# A strand-inserting minibinder for a Spiroplasma PPC domain

Target, a PPC domain-containing DNA-binding protein from an unclassified Spiroplasma: MKIKKMIGNKYALIIEKDEMIIKTLEQFAIKENIGMAQFQMIGAITNVTLGYIPKKSTDYVKKIFLEQYELLSTIGTIIWDEKDRNKPIIHCHTTFGNDNFNVIGGVIC

Starting binder, 70 residues: DQYILVLLMDDRGGKLTEEELKEYAKQMNEVWEELKKDAKDDKEARKAKQMVATMFQRQLLQNKRSSSNQ

Structure prediction before any mutation:
Amino acid sequence: MKIKKMIGNKYALIIEKDEMIIKTLEQFAIKENIGMAQFQMIGAITNVTLGYIPKKSTDYVKKIFLEQYELLSTIGTIIWDEKDRNKPIIHCHTTFGNDNFNVIGGVIC
Amino acid sequence: DQYILVLLMDDRGGKLTEEELKEYAKQMNEVWEELKKDAKDDKEARKAKQMVATMFQRQLLQNKRSSSNQ
């Protein structure tokens, strides 16, 4: 990942082709000692895993999407575990499009 | 190939003053220069420029939105 600290309490991150989104954001949050934050993303993604919790379950159902997709509306937050100050919690909600203009969305894992 | 630009801010972030916007624009151009270093061809460099321009335009719209509500 490439990190640039910006004016106005902002950062620009470049997530590179072989990097997993959630792991990269966790590493960023620790490395830069980020407080509570919000973020948005733009670009193209591959090998993304989405999850959601079915109506009668306490567990995420996960699906892997191996193709390349265009990120559409992709936003999230960084918070910290109250019991483990070195454990960032990344919530990232995404929509992305395929080559048939279908939109797929979920929580990035 | 995956290529993702993330714009992140802490919970105090948001609007920039006119002077801060000038510095922000300079910093966004530096982000584009960094993306360009890794671009394999002119197509990837042009895509990187469009990604940076999109993020800069979003900040401009965020700043302008308050003004239009008055």
């Amino acid at each position: 990942m490439k990190i640039k600290k910006m004016i106005g309490n902002k950062y620009a991150l470049i997530i590179e082709k072989d990097e997993m989104i959630i792991k990269t954001l966790e590493q960023f949050a620790i490395k830069e000692n980020i407080g509570m934050a919000q973020f948005q993303m733009i670009g193209a993604i591959t090998n993304v895993t989405l999850g959601y919790i079915p109506k009668k379950s306490t567990d995420y159902v996960k699906k892997i999407f191996l193709e390349q997709y265009e990120l559409l509306s992709t936003i999230g937050t960084i918070i910290w575990d109250e019991k483990d100050r070195n454990k960032p919690i990344i919530h990232c909600h995404t929509t992305f499009g395929n080559d048939n203009f279908n939109v797929i969305g979920g929580v990035i894992c | 190939d995956q290529y993702i630009l993330v714009l992140l801010m802490d919970d105090r972030g948001g609007k920039l003053t006119e002077e801060e916007l000038k510095e922000y624009a300079k910093q966004m151009n530096e982000v584009w220069e960094e993306l360009k270093k890794d671009a394999k061809d002119d197509k990837e460099a042009r895509k990187a420029k469009q990604m940076v321009a999109t993020m800069f335009q979003r900040q401009l719209l965020q700043n302008k939105r308050s003004s239009s509500n008055q």

The binder's strand, residues 3 to 9, lay between two target strands, pairing with Tyr11 to Ile15 on one side and Gln38 to Ala44 on the other. Its first helix covered the target's N-terminal strands, and its second crossed target Gln40 to Gly43.

All structures and binding effects here were computed, not measured. Each mutant carried substitutions in the binder and was compared with the baseline, the best design up to then.

## The strand and its flanking helices

The first mutant combined Tyr3 to Gln with Met9 to Gln. Tyr3 had paired with target Ala44, and Met9 had lain against target Lys10 and Gln38. Predicted binding moved upward, and this became the baseline. Gln9 kept its neighbours and hydrogen-bonded to target Lys10, as did binder Gln59. An amide plausibly suited these polar surroundings, though Gln3 may have contributed.

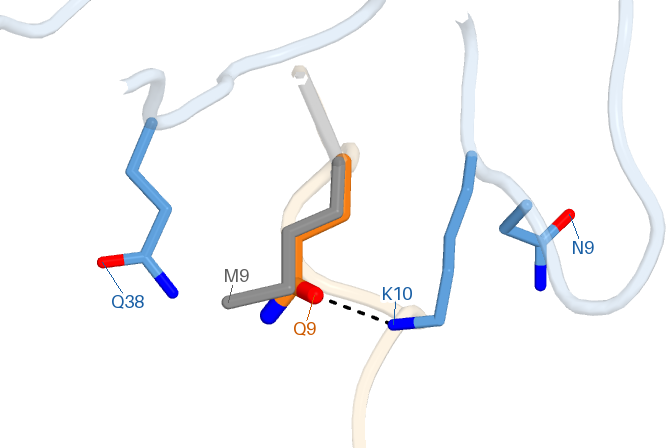
Met9 to Gln near target Lys10 and Gln38, with the old side chain gray, the new one orange and target residues blue. These views use one predicted model apiece and draw its polar contacts as dashes; the text counts only contacts that most of the models share.

Next came Gly14 to Arg, Met28 to Arg and Leu35 to Phe, at positions touching target Lys10, Met6 and Ile14, respectively. Predicted binding deteriorated sharply. No reliable complex emerged; added positive charge near a lysine and a methionine was one possible cause.

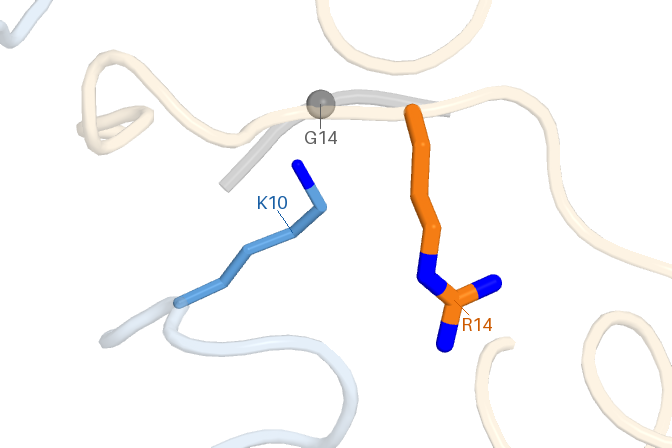
Gly14 to Arg beside target Lys10, with the mutant overlaid on the earlier pose.

Ile4 to Thr was tried with Gly14 to Leu and Leu35 to Arg. Ile4 had filled a pocket of target Ile15, Ile21, Met41, Ile45 and Leu71. With these, the binder was expected to engage far less well. Its placement became uncertain, perhaps because two hydrophobic contacts had turned polar.

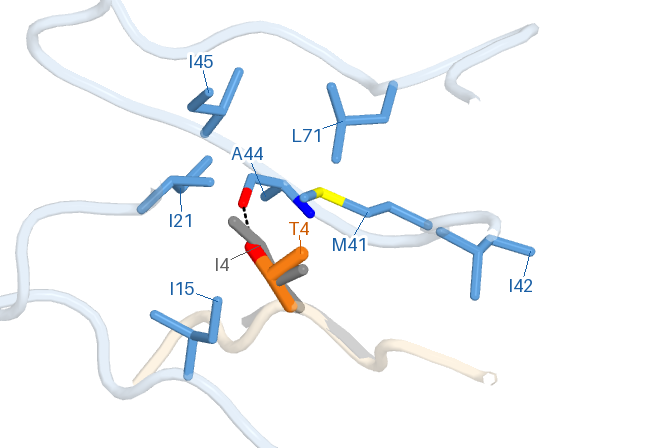
Ile4 to Thr among target Ile15, Ile21, Met41, Ile45 and Leu71.

Val31 to Ile and Arg58 to Lys altered a contact with target Ala12 and a hydrogen bond to target Gln40. The pair badly hurt predicted binding. Lys58 kept the bond and Ile31 also reached target Lys4 and Met6, but binder Leu5 lost its packing against target Ile42. Extra bulk may have disturbed the strand's seating.

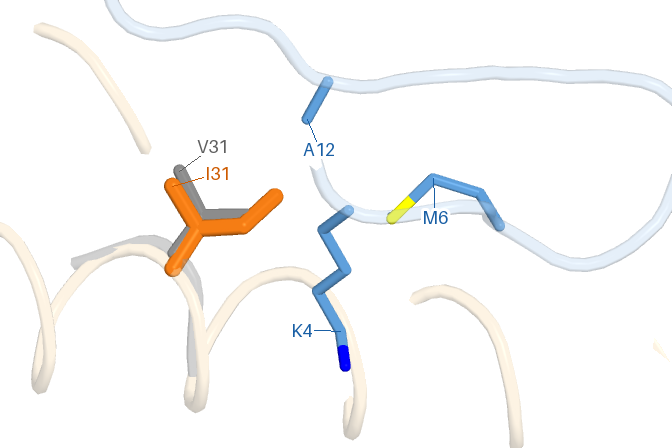
Val31 to Ile near target Lys4, Met6 and Ala12.

Gln9 to Glu, Glu30 to Arg and Leu35 to Ile changed the partners of target Lys10, Lys4 and Ile14. Against the baseline, computed binding was much weaker. No dependable pose remained; Arg30 would have replaced a salt bridge to target Lys4 with repulsion.

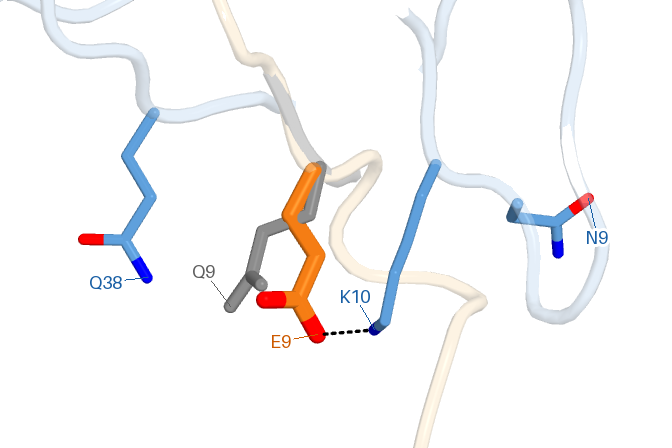
Gln9 to Glu near target Asn9, Lys10 and Gln38.

## The pockets along the strand

Ile4 to Arg came with Leu8 to Ile and Asp10 to Glu. Besides the pocket residue, these affected Leu8, nestled against target Phe28 and Phe39, and Asp10, paired with target Asn9. The predicted direction was downward. Arg4 bonded to the backbone of target Glu16 and Glu19, while binder Gln2 lost those bonds. A charged side chain probably filled the greasy pocket poorly.

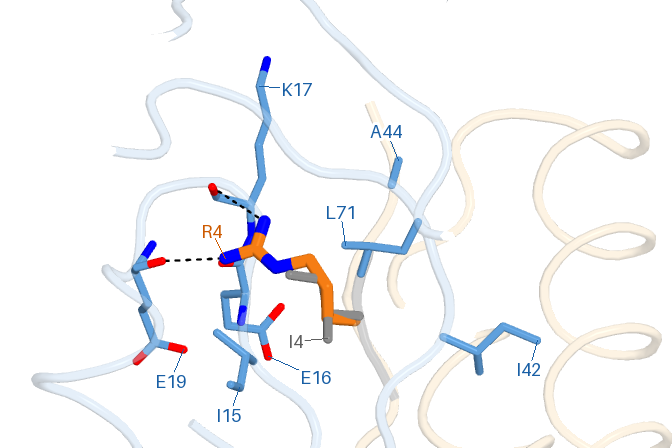
Ile4 to Arg near target Ile15, Glu16, Glu19 and Leu71.

Ile4 to Arg and Asp10 to Glu were then tested with Leu8 retained. Predicted binding deteriorated greatly. Arg4 again took over from Gln2, and binder Gln3 again lost its pairing with target Ala44. Ile8 had apparently softened the previous loss, for reasons the contacts left unclear.

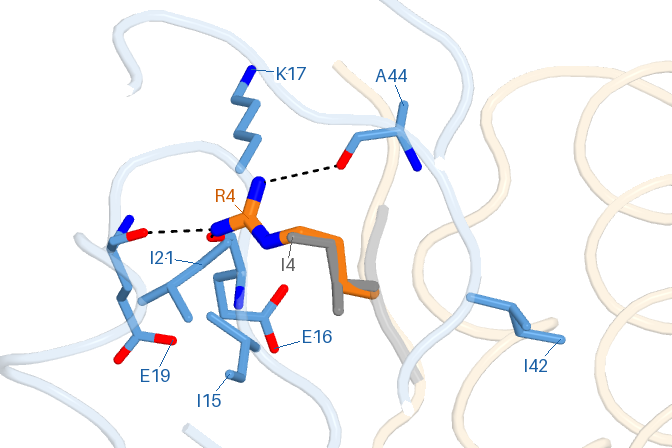
Ile4 to Arg near target Ile15, Glu16, Glu19 and Ala44.

Ile4 to Gly was paired with Glu20 to Arg, where Glu20 had rested on target Ile7. Engagement was predicted to be severely impaired. Arg20 kept that contact, but Gly4 retained only its backbone pairing, so the emptied pocket was the likelier cause.

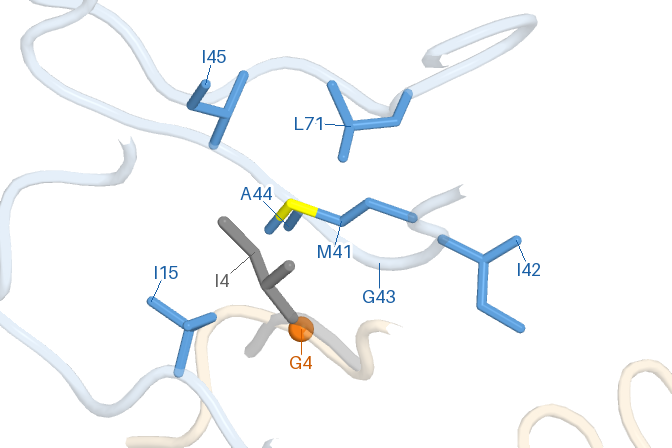
Ile4 to Gly near target Ile15, Met41, Ile45 and Leu71.

Gln3 to Glu and Leu7 to Phe changed residues paired with target Ala44 and Gln40. This hurt modelled binding. Phe7 preserved leucine's contacts, whereas Glu3 lost its pairing and sat near target Glu16, suggesting repulsion.

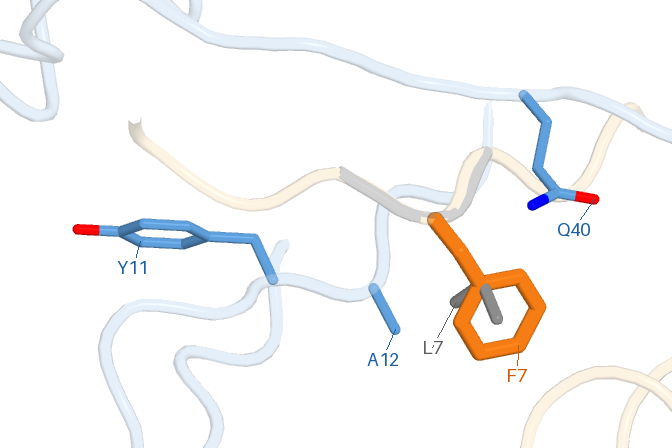
Leu7 to Phe near target Tyr11, Ala12 and Gln40.

## The sheet faces and the connecting loop

Leu5 to Ile, Met28 to Ile and Met55 to His were combined. Leu5 and Met55 had both touched target Ile42, and Met28 had touched target Met6. Predicted binding was far weaker than the baseline's. With no trustworthy pose, the cause stayed open, although histidine may have been too polar for that patch.

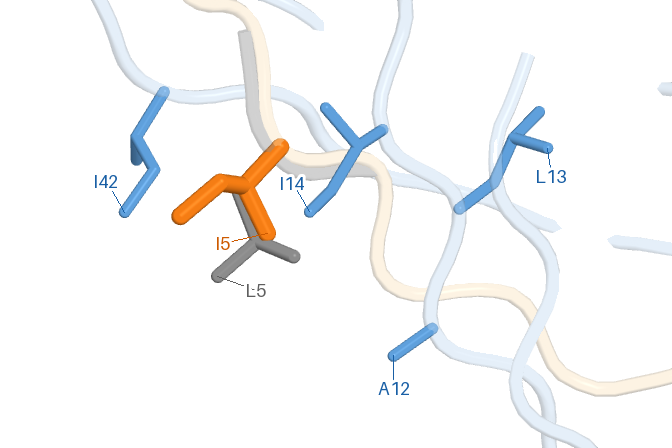
Leu5 to Ile near target Ala12, Ile14 and Ile42.

Leu7 to Asn, Gln9 to Leu and Val31 to Met followed. Leu7 and Val31 had contacted target Ala12, and Gln9 had bonded to target Lys10. Computed binding went steeply downward. The pose shifted, with Asn7 pairing with target Gln38 and Leu9 with target Met36, implying that the strand had slipped register.

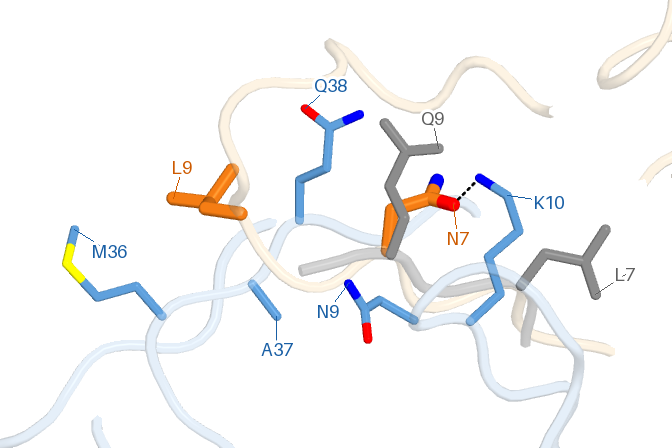
Gln9 to Leu and Leu7 to Asn near target Lys10, Met36 and Gln38, with the old binder overlaid on the new pose.

Asp11 to Pro and Gln59 to Thr replaced a backbone partner of target Met36 and a hydrogen-bond partner of target Lys10. Predicted binding improved, and both were carried forward. Pro11 lay against target Met36, Ala37 and Gln38, while Thr59 only grazed Lys10. Proline may have added nonpolar contact and stiffened the loop, but was not tested alone.

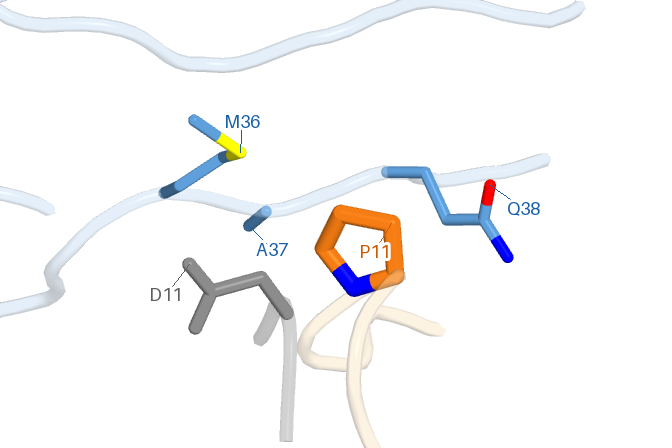
Asp11 to Pro near target Met36, Ala37 and Gln38.

Leu16 to Phe, Glu30 to Pro and Glu34 to Gln altered a contact with target Lys10 and salt bridges to target Lys4 and Lys2. Engagement was expected to suffer heavily. The binder found no convincing position, plausibly because both bridges were removed and proline strained the helix.

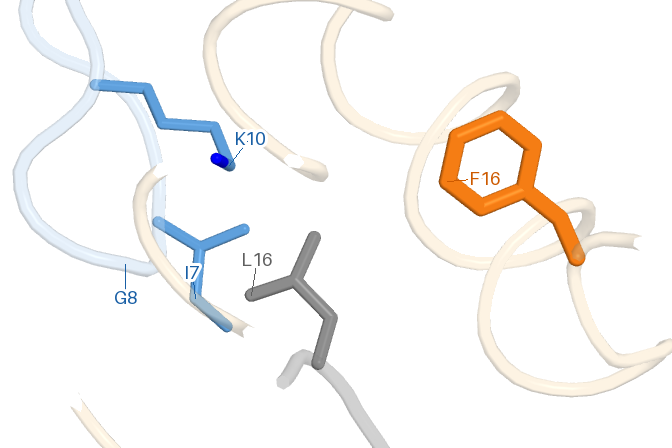
Leu16 to Phe near target Ile7, Gly8 and Lys10, with the mutant overlaid on the earlier pose.

Asp1 to Ser, Gly13 to Ala and Met55 to Ile came next. The first two positions had made little contact, while Met55 had covered target Gln40, Met41 and Ile42. The combination helped predicted binding and became the baseline. Ile55 stayed on Gln40 and Ile42, and Ser1 and Ala13 hardly met the target. These contacts did not clearly explain the gain.

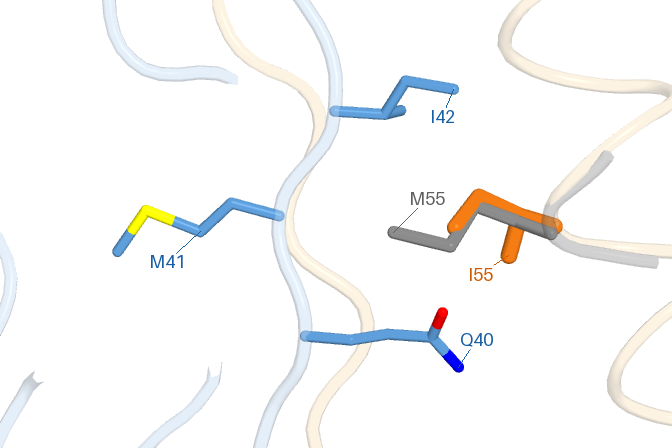
Met55 to Ile near target Gln40, Met41 and Ile42.

## The strand's side chains and their neighbours

Ile4 to Arg and Asp10 to Glu returned with Ala53 to Ile. Ile4 had still occupied its pocket; the other two had been peripheral. Modelled binding was much weaker than the baseline's. Ile53 made no steady contact, and Arg4 gave up target Ile21, Ile45 and Leu71, again suggesting a poor pocket fit.

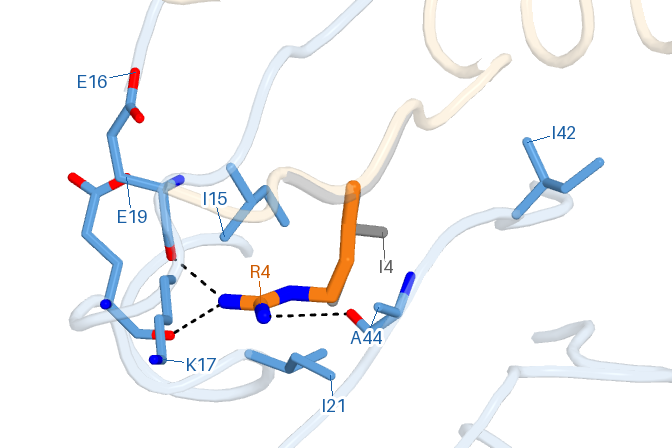
Ile4 to Arg near target Ile15, Glu16, Glu19 and Ile21.

Leu8 to Lys accompanied Glu34 to Ala. Leu8 had sat among target Tyr11, Leu13, Phe28 and Phe39, and Glu34 had bridged to target Lys2. Predicted binding fell sharply. The bridge vanished, Lys8 paired with target Gln38, and binder Gln3 took over Ile4's pairing with target Ile15. The strand probably shifted rather than bury a charge.

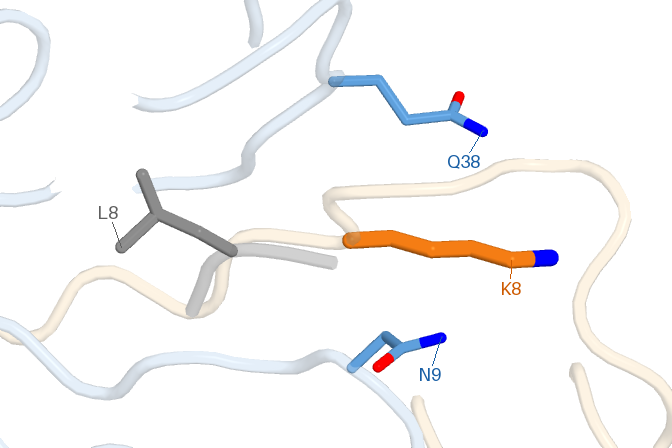
Leu8 to Lys near target Asn9 and Gln38, with the old binder overlaid on the new pose.

Leu7 to Val and Arg58 to Thr changed two hydrogen-bond partners of target Gln40. Computed binding deteriorated. Val7 kept its backbone pairing, but Thr58 lost the bond, probably being too short.

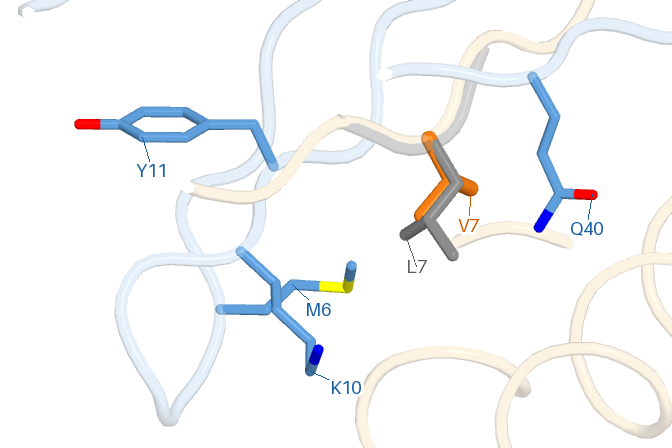
Leu7 to Val near target Met6, Tyr11 and Gln40.

Leu7 to Ser, Gln9 to Tyr and Gln27 to Tyr affected hydrogen-bond partners of target Gln40, Lys10 and Ile7. Engagement was predicted to be greatly impaired. Ser7 stayed paired and Tyr9 gained a bond to target Gln38, but both glutamines' bonds, to Lys10 and the Ile7 backbone, disappeared, which may account for the loss.

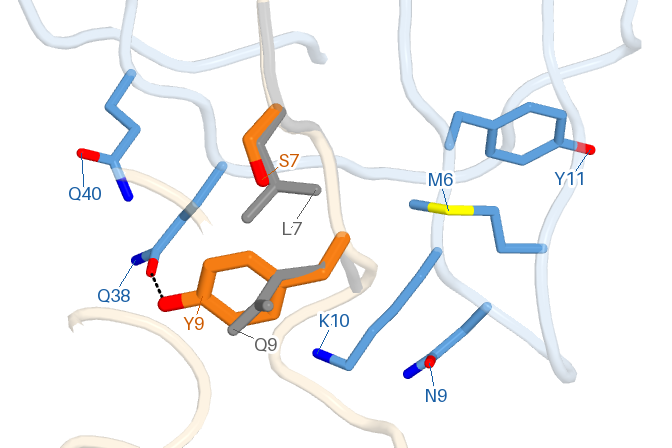
Gln9 to Tyr and Leu7 to Ser near target Lys10, Gln38 and Gln40.

## The whole interface

The best design carried Ser1, Gln3, Gln9, Pro11, Ala13, Ile55 and Thr59. It was predicted to bind far better than the start, with a confidently modelled interface.

Its sequence: SQQILVLLQDPRAGKLTEEELKEYAKQMNEVWEELKKDAKDDKEARKAKQMVATIFQRTLLQNKRSSSNQ

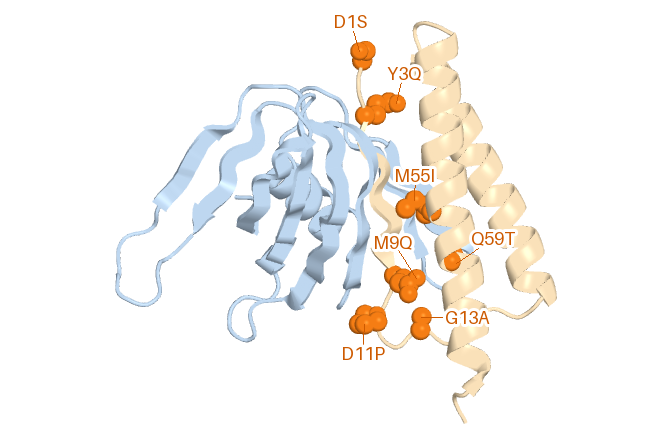
The final complex, with the target pale blue, the binder pale orange and the substituted side chains as orange spheres.

The predictions favored a binder strand paired on both edges, with hydrophobic Ile4, Val6 and Leu8 facing the target's core. They favored leucine at binder positions 5 and 7, glutamine at 9 beside target Lys10, and proline at 11. On the helices, the preferred designs kept binder Gln27 bonded to target Ile7, Glu30 and Glu34 opposite target Lys4 and Lys2, nonpolar residues at 28, 31, 35 and 55, and Arg58 reaching target Gln40.

They disfavored charge at binder positions 4 and 8, an emptied pocket at 4, acid at 3 near target Glu16, and loss of the helical salt bridges. Since substitutions always came in groups, these single-position preferences remained inferences.